Engineer: A lone phenylalanine, the only aromatic residue at this site, sits among lysines, acidic groups and aliphatic side chains. The target is an archaeal GlcNAc-PI de-N-acetylase, and the binder is a 72-residue minibinder.

Target sequence: MKILVIAAHPDDEVLGMGATIKKLSDKKHKIHLCVVSEGASAQYQDKKMIKVRKEACIKAGKILGISHFTFLEFPDAKLDTVPQLEINIELEKIISKIKPEVVYTTPFHDLMIDHKKVHVCTLVAARPIASSVKQILCYEIPGITKNPFEPNIYEKIDKELAFKIKAFLSYKSEVMKFPHPRSIESIENLSIQRGIESGLKKAEAFQLIRHILDK

Starting binder: MTEEQREDIEEVLKEVKENRDADPAIVAYNVKMALDKDDPFYEKAKRAFKFYFETDGGDIEEVIEFIEEVLK

Folding the sequences together gives this model.
């Protein structure tokens, strides 16, 4: 099965669903990653950091078994300045080429404007009449927010958590110290908490946005 | 160590003995996660994970020997 993962920034895909990506790859699903923005604070166009993050993204994706990477390279932290139509067009091209049955995207309720924009653009590009997409989920991003993530899908990740952590460590600049939400210990604790909520030892959590049952 | 923890670590050992191409960093991480944070082997497993990750290497036979020591 072909699965498309859409990230606003390099590292979203690992933080949100790195263990699930590994699990799906081990089941021989074809995992395509699309990263919408070029990475981190691009206000001063730090091209060296953009390259470093892209290389980290590829290294992390190899650990997780991502088969194909597409980098759209829109301005980081400035996706609100990019017309929605421009992002929609690029996502539609990717969906038409790959013809994924399942799409994973960024969360809607997030303090980061880029995640909300990518979420909305994904729903437009994957609309039922225009695409092959039968299932849309969003992943959570570790962080503190007034609107907590409300999962309705839990993926067991007991064996895959190690791969998620190794993949995230490829993003050296993004690893923070405890108690930051992006510290290794915080990421491990979140997986345990989502496990507890679902009667599992460890889980990654998702919200099912749409599922079309046509068989 | 609890019986469930012992069983988890025994399964790690079995899997790595059956596939010596396993990544030493991944194996060390799985041992760490099976142990309580106050277990005397927890910090050793955590340091092994960090070392194998940072060197992009490690000797799988050394990891097997470590696991066998944990299970003693």
């Amino acid at each position: 099965m072909k699965i498309l993962v859409i990230a606003a920034h390099p590292d979203d895909e690992v933080l949100g669903m790195g263990a699930t990506i590994k699990k799906l790859s081990d089941k021989k699903h074809k995992i395509h990653l699309c990263v919408v923005s070029e990475g981190a604070s691009a206000q001063y166009q730090d091209k060296k950091m953009i390259k470093v993050r892209k290389e980290a993204c590829i290294k992390a994706g190899k650990i997780l078994g991502i088969s194909h990477f597409t980098f759209l390279e829109f301005p980081d932290a400035k996706l609100d300045t990019v017309p929605q139509l421009e992002i929609n067009i690029e996502l539609e091209k990717i969906i038409s080429k790959i013809k994924p049955e399942v799409v994973y995207t960024t969360p809607f309720h997030d303090l980061m404007i880029d995640h909300k924009k990518v979420h909305v653009c994904t729903l437009v590009a994957a609309r039922p009449i225009a695409s092959s997409v039968k299932q849309i989920l969003c992943y959570e991003i570790p962080g503190i927010t007034k609107n907590p993530f409300e999962p309705n899908i839990y993926e067991k990740i007991d064996k895959e958590l190690a791969f998620k952590i190794k993949a995230f460590l490829s993003y050296k600049s993004e690893v923070m110290k405890f108690p930051h939400p992006r510290s290794i210990e915080s990421i491990e604790n979140l997986s345990i908490q989502r496990g507890i909520e679902s009667g599992l030892k460890k889980a990654e959590a998702f919200q099912l946005i749409r599922h079309i049952l046509d068989k | 160590m609890t019986e469930e923890q012992r069983e988890d670590i025994e399964e790690v050992l079995k899997e790595v003995k059956e596939n010596r191409d396993a990544d030493p960093a991944i194996v060390a991480y799985n041992v760490k996660m099976a142990l309580d944070k106050d277990d005397p082997f927890y910090e050793k497993a955590k340091r092994a994970f960090k070392f194998y990750f940072e060197t992009d290497g490690g000797d799988i036979e050394e990891v097997i020997e470590f696991i066998e020591e944990v299970l003693k």

How do they meet?

Analyst: Every structure and outcome here is computed, and none has been checked by experiment. That phenylalanine is the target's Phe163, on a helix with Leu161, Ala162, Ile165, Lys166 and Leu169. The binder's second and third helices lie against it, with salt bridges around the edges. Residues numbered above 150 are the target's, and all edits are to the binder. Each mutant is built on and compared with the incumbent, the best design so far.

Engineer: Phe53, in the third helix, rests on Lys166 and Leu169. What does Phe53 to Trp do?

Analyst: Predicted affinity holds level, so the starting design stays. The larger ring also reaches Lys172, apparently to little benefit.

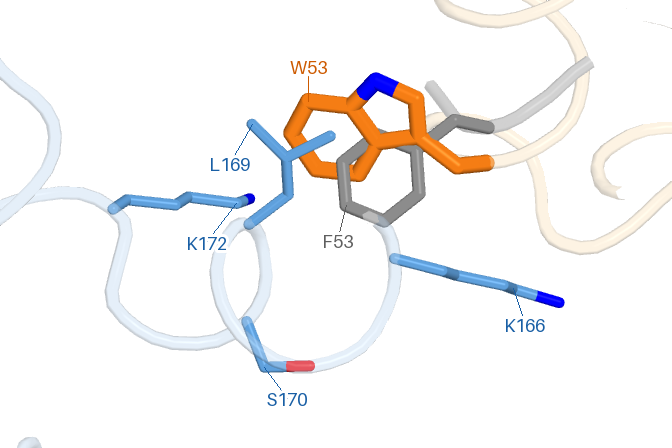
Phe53 to Trp near Lys166, Leu169 and Lys172, with the old side chain gray, the new one orange and target residues blue. These views use one predicted model apiece and draw its polar contacts as dashes; only those that persist from model to model count as bonds in the text.

Engineer: Glu4, in the first helix, pairs with Lys201, while Phe49, in the third, lies on Ile165 and Leu169. What about Glu4 to Lys with Phe49 to Met?

Analyst: The modelled interface is about as good, and the incumbent stands. Lys4 puts a positive charge near Lys201, and Met49 finds no lasting contact. Both look like losses, so the contacts don't explain the tolerance.

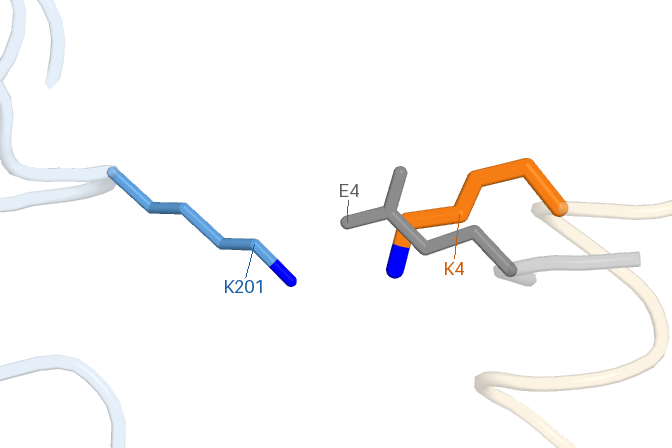
Glu4 to Lys beside the target's Lys201.

Engineer: Glu15, also in the first helix, forms a salt bridge with Lys159. And Glu15 to Gln?

Analyst: Predicted affinity is essentially unchanged, and the edit is dropped. Gln15 loses the bridge, which is probably worth little because water competes for exposed charges.

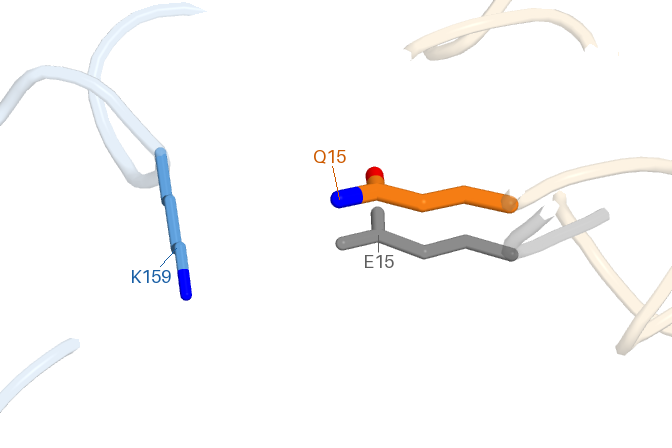
Glu15 to Gln beside the target's Lys159.

Engineer: Asp23, in a loop, pairs with Lys166. How does Asp23 to Trp fare?

Analyst: Predicted affinity falls, and the mutant has no reliable placement on the target. A bulky neutral ring may suit this spot less than a small acid that answers the lysine's charge.

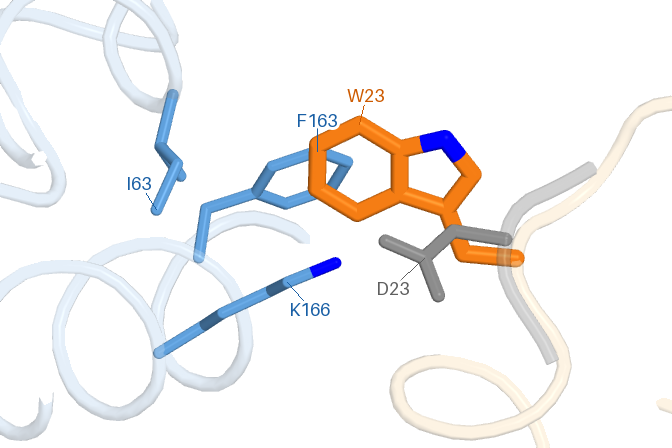
Asp23 to Trp near the target's Ile63, Phe163 and Lys166.

Engineer: Back at the ring on Lys166 and Leu169, what about Phe53 to Tyr?

Analyst: The modelled interface improves, making this the incumbent. Tyr53 keeps both contacts and hydrogen bonds to the backbone of Leu169. Since tryptophan's extra bulk brings nothing, a well-placed hydroxyl is the likely reason.

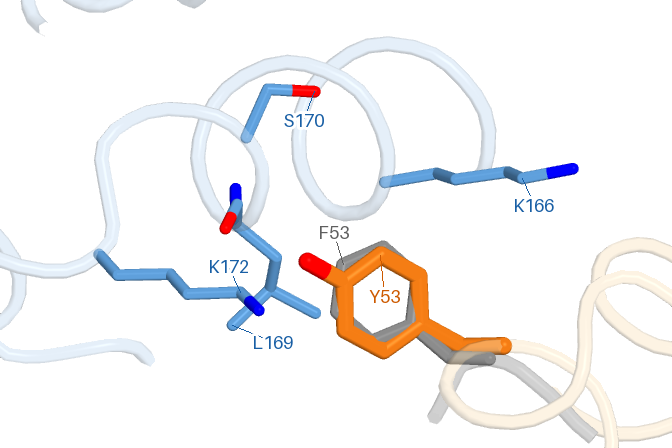
Phe53 to Tyr near the target's Lys166, Leu169, Ser170 and Lys172.

Engineer: One mutant combines Glu4 to Ser, Gln5 to Asn, Glu15 to Asp and Met33 to Leu. The glutamates pair with Lys201 and Lys159, Gln5 has no stable partner, and Met33, in the second helix, leans on Glu188. What happens?

Analyst: Predicted affinity rises, and all four edits carry forward. Ser4 only grazes Lys201, Asn5 stays free, Asp15 keeps the bridge, and Leu33 adds Leu161. Meanwhile Tyr29 stops packing against Leu161 and Glu188, and Phe49 leaves Ile165. The new leucine pairing may help, but no edit can be singled out.

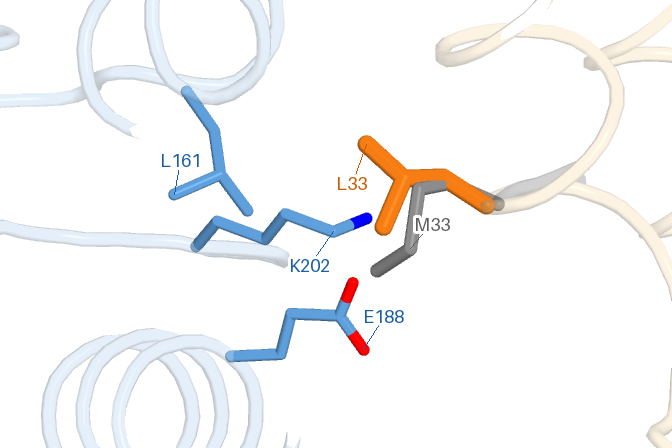
Met33 to Leu near the target's Leu161, Glu188 and Lys202.

Engineer: Ile67, in the fourth helix, makes no regular contact with the target. Does Ile67 to Val matter?

Analyst: The modelled interface is no better or worse, so Ile67 stays. Val67 is also away from the target, and a new hydrogen bond from Ser4 to Lys201 makes no evident difference.

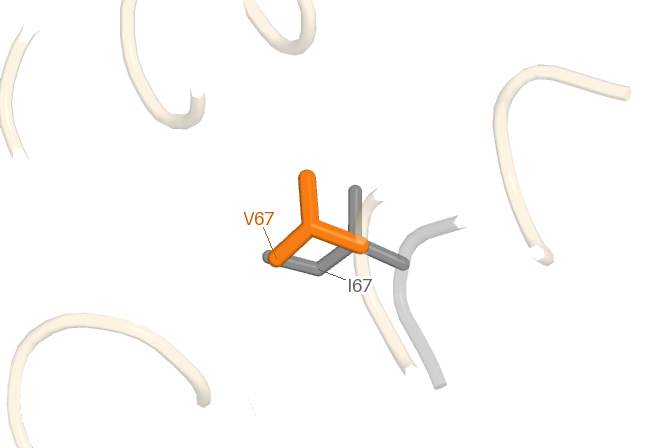
Ile67 to Val, with no target residue close enough to draw.

Engineer: Asp23 pairs with Lys166, and Ile26, in the second helix, sits against Ala162, Phe163 and Lys166. What about Asp23 to Tyr with Ile26 to Leu?

Analyst: Predicted affinity falls sharply, leaving no dependable binding arrangement. An aromatic again replaces the acid, which may be part of it, but the leucine's share is unknown.

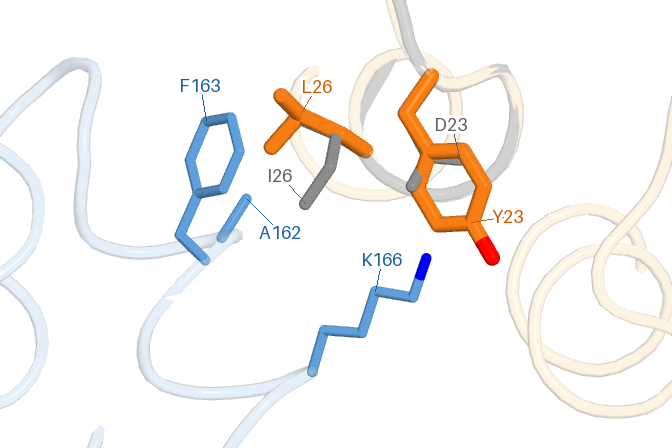
Asp23 to Tyr and Ile26 to Leu, overlaid on the earlier design's pose, near the target's Ala162, Phe163 and Lys166.

Engineer: Asn19 is a loop residue without a steady partner. Tyr29, in the second helix, covers Ala162 and Ile165 and hydrogen bonds to Glu188. What follows from Asn19 to Asp with Tyr29 to Asn?

Analyst: The modelled interface deteriorates. Asp19 stays free, and Asn29 keeps only Ala162. Ile26 loses that alanine as Leu33 gains it, and Ser4 and Glu11 pick up contacts with lysines. A small polar residue probably covers Ile165 poorly, though Asp19 could contribute.

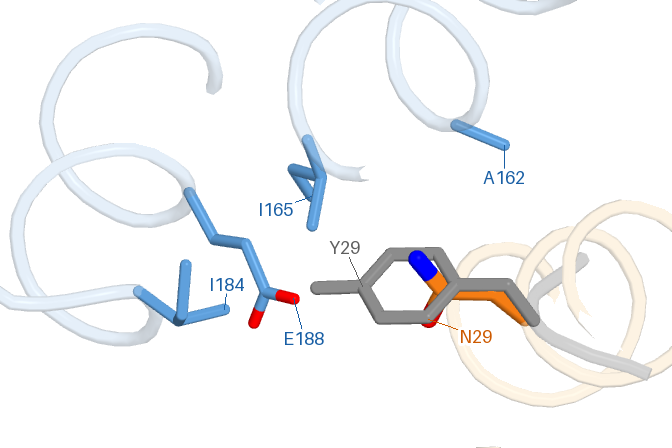
Tyr29 to Asn near the target's Ala162, Ile165, Ile184 and Glu188.

Engineer: Asp15 bridges to Lys159, and Leu33 touches Leu161 and Glu188. How about Asp15 to Glu with Leu33 to Phe?

Analyst: Down goes predicted affinity. Glu15 hardly reaches Lys159, while Phe33 adds Ile192 and Lys202, and Tyr29 and Phe49 recover their earlier packing. More contact need not mean a better fit. The ring may be too large, but the edits aren't separated.

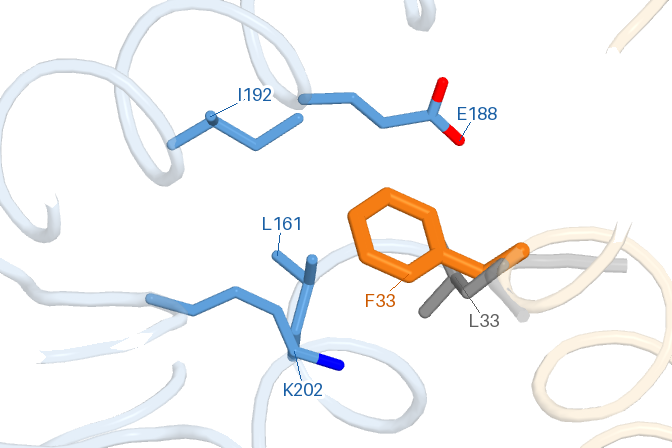
Leu33 to Phe near the target's Leu161, Glu188, Ile192 and Lys202.

Engineer: Take that same leucine, between Leu161 and Glu188. What does Leu33 to Lys do alone?

Analyst: The modelled interface deteriorates. Lys33 forms a salt bridge with Glu188 but gives up Leu161, and Asp15 loses Lys159, despite added packing by Ala25, Tyr29 and Phe49. Nonpolar contact seems more useful here than an ion pair.

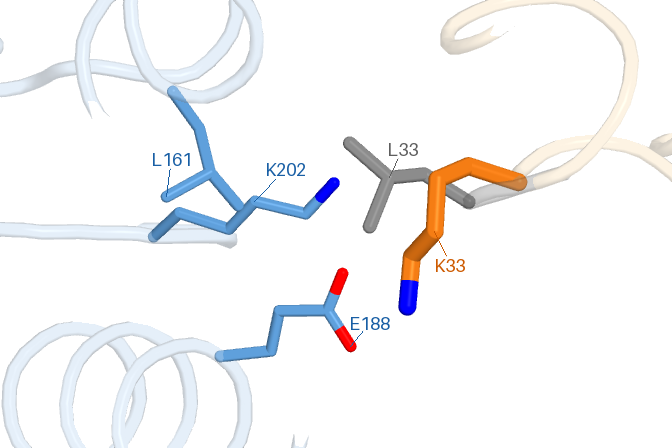
Leu33 to Lys near the target's Leu161, Glu188 and Lys202.

Engineer: And Tyr29 to Ile, replacing the ring that meets Ala162, Ile165 and Glu188?

Analyst: Predicted affinity falls. Ile29 keeps the nonpolar partners, which Leu33 now touches too, but loses the hydrogen bond to Glu188. That loss may matter, as may isoleucine's branching next to the backbone, which is less comfortable in a helix.

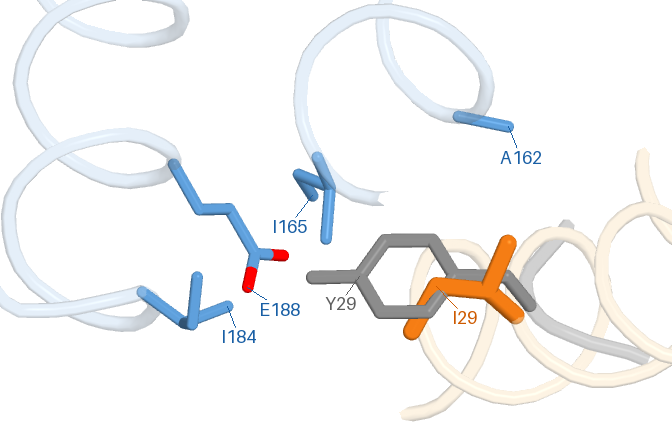
Tyr29 to Ile near the target's Ala162, Ile165, Ile184 and Glu188.

Engineer: In the incumbent, Phe49 rests on just Leu169. What about Phe49 to Leu?

Analyst: The modelled interface deteriorates badly, and the binder's position becomes uncertain. The ring may support the binder's own helices, but methionine is tolerated in the earlier pair of edits, so an aromatic isn't always required. The contacts leave the size of this loss unexplained.

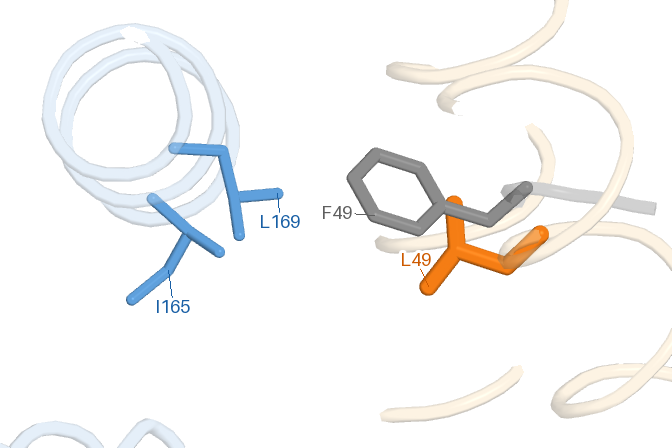
Phe49 to Leu near the target's Ile165 and Leu169.

Engineer: Asn30, in the second helix, just brushes Asp158 and Ala162. What comes of Asn30 to Gln?

Analyst: Predicted affinity rises greatly, and this mutant takes over as incumbent. Gln30 hydrogen bonds to the backbone of Lys159, while Ser4 and Asp8 engage Lys201 more closely. The extra methylene probably lets the amide reach a partner that asparagine cannot, and glutamine also suits a helix better.

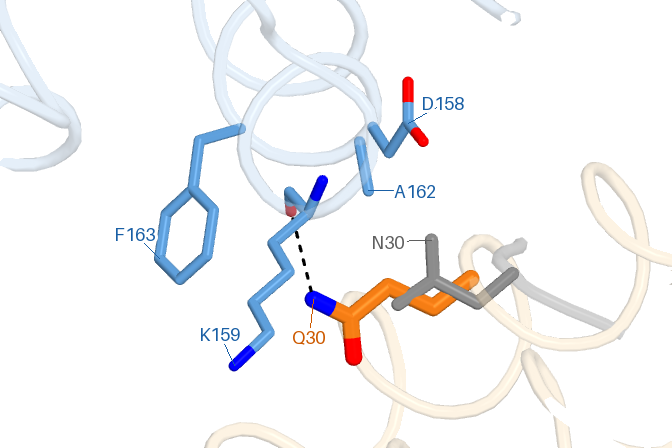
Asn30 to Gln near the target's Asp158, Lys159, Ala162 and Phe163.

Engineer: Asp8 pairs with Lys201 and Lys32 with Glu188. Tyr29 meets Ala162, Ile165 and Glu188. Leu33 now touches Leu161, Ala162, Glu188 and Lys202, its backbone hydrogen bonding to that lysine. What about Asp8 to Asn, Tyr29 to Arg, Lys32 to Arg and Leu33 to Val together?

Analyst: There is a steep fall in predicted affinity, with no trustworthy docking. Putting charge over nonpolar surface, shortening the leucine and neutralizing an acid could each contribute.

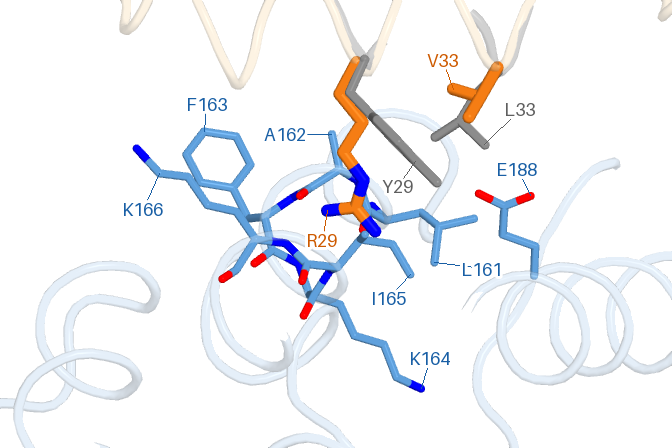
Tyr29 to Arg and Leu33 to Val, overlaid on the earlier design's pose, near the target's Leu161, Ala162, Ile165 and Glu188.

Engineer: With Leu33 in that same niche and Phe49 on Leu169, how does Leu33 to Asp with Phe49 to His fare?

Analyst: The modelled interface deteriorates severely. Asp33 trades its packing for a salt bridge with Lys202, His49 has no lasting contact, and Tyr53 slips off Lys166. Making both positions polar probably strips useful cover from the target's leucines.

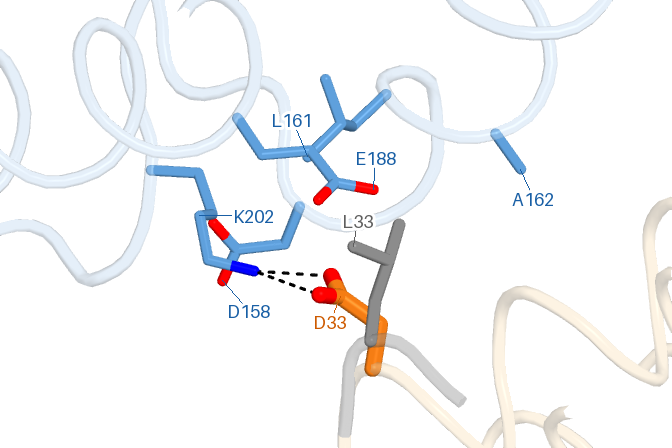
Leu33 to Asp near the target's Leu161, Ala162, Glu188 and Lys202.

Engineer: Tyr29 still spans Ala162, Ile165 and Glu188. What does Tyr29 to Ile do with Gln30 present?

Analyst: Once more, predicted affinity falls. Ile29 keeps Ala162 and Ile165 but loses Glu188. Leu33 gains Ile165 and stops packing against Lys202, and Asp8 loosens on Lys201. Isoleucine seems a poor fit in either setting.

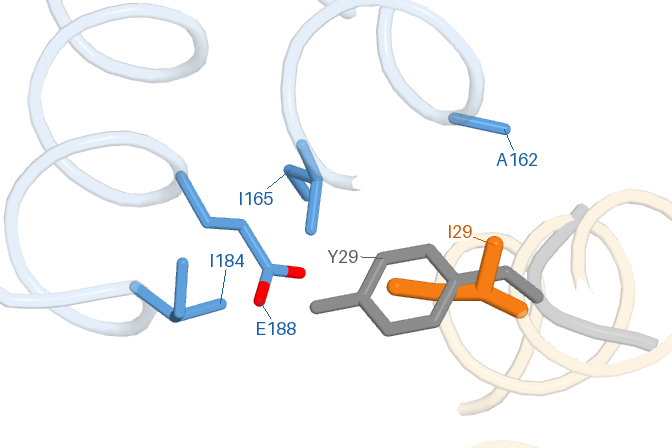
Tyr29 to Ile near the target's Ala162, Ile165, Ile184 and Glu188.

Engineer: Consider Tyr29 to Leu at that same spot, with Thr55 to Ile, where the third-helix threonine has no steady target contact. What happens?

Analyst: The modelled interface improves, and both edits are kept. Leu29 touches Ala162 and Ile165 without reaching Glu188, just as isoleucine does, so the tyrosine's hydrogen bond appears dispensable. Leucine may sit better in the helix, or Ile55, which stays off the target, may steady the fold. The contacts can't distinguish these explanations.

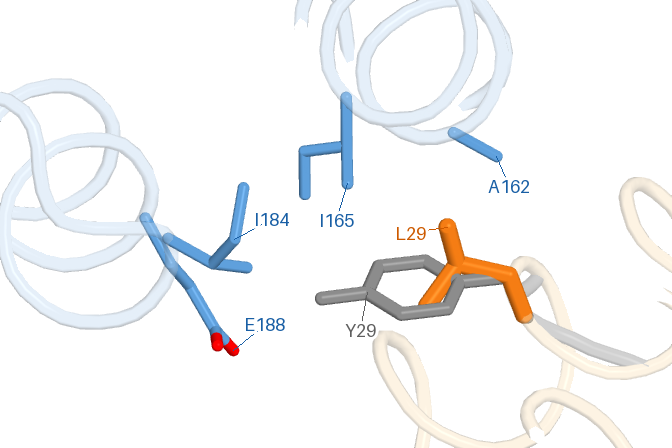
Tyr29 to Leu near the target's Ala162, Ile165, Ile184 and Glu188.

Engineer: Which design comes out best overall?

Analyst: That one, with a confidently modelled interface and predicted affinity far above the start. It carries Ser4, Asn5, Asp15, Leu29, Gln30, Leu33, Tyr53 and Ile55.

Final binder: MTESNREDIEEVLKDVKENRDADPAIVALQVKLALDKDDPFYEKAKRAFKFYYEIDGGDIEEVIEFIEEVLK

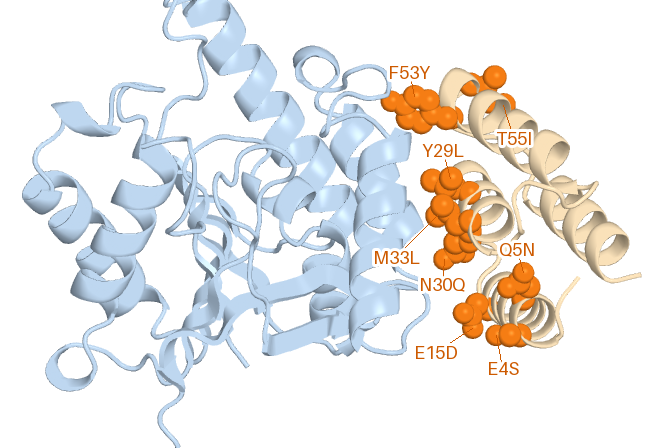
The final complex, with the target pale blue, the binder pale orange and side chains that differ from the start as orange spheres.

Engineer: So what does this target want from a binder?

Analyst: The predictions favor nonpolar cover along the target's helix: Ile26 against Phe163, Leu29 over Ala162 and Ile165, Leu33 against Leu161, and Phe49 on Leu169. Both binder leucines arrive with other edits, so their individual value is less certain. The clearest gains come from polar groups that reach the target's backbone, Gln30 to Lys159 and Tyr53 to Leu169.

At the edges, the best design pairs Asp23 with Lys166, Asp8 with Lys201 and Lys32 with Glu188, while the charges at binder positions 4 and 15 appear optional. The predictions argue against aromatics at 23, isoleucine at 29, charge at 33 and leucine at 49. They also caution against polar replacements at 29 and 49, though these occur only alongside other edits.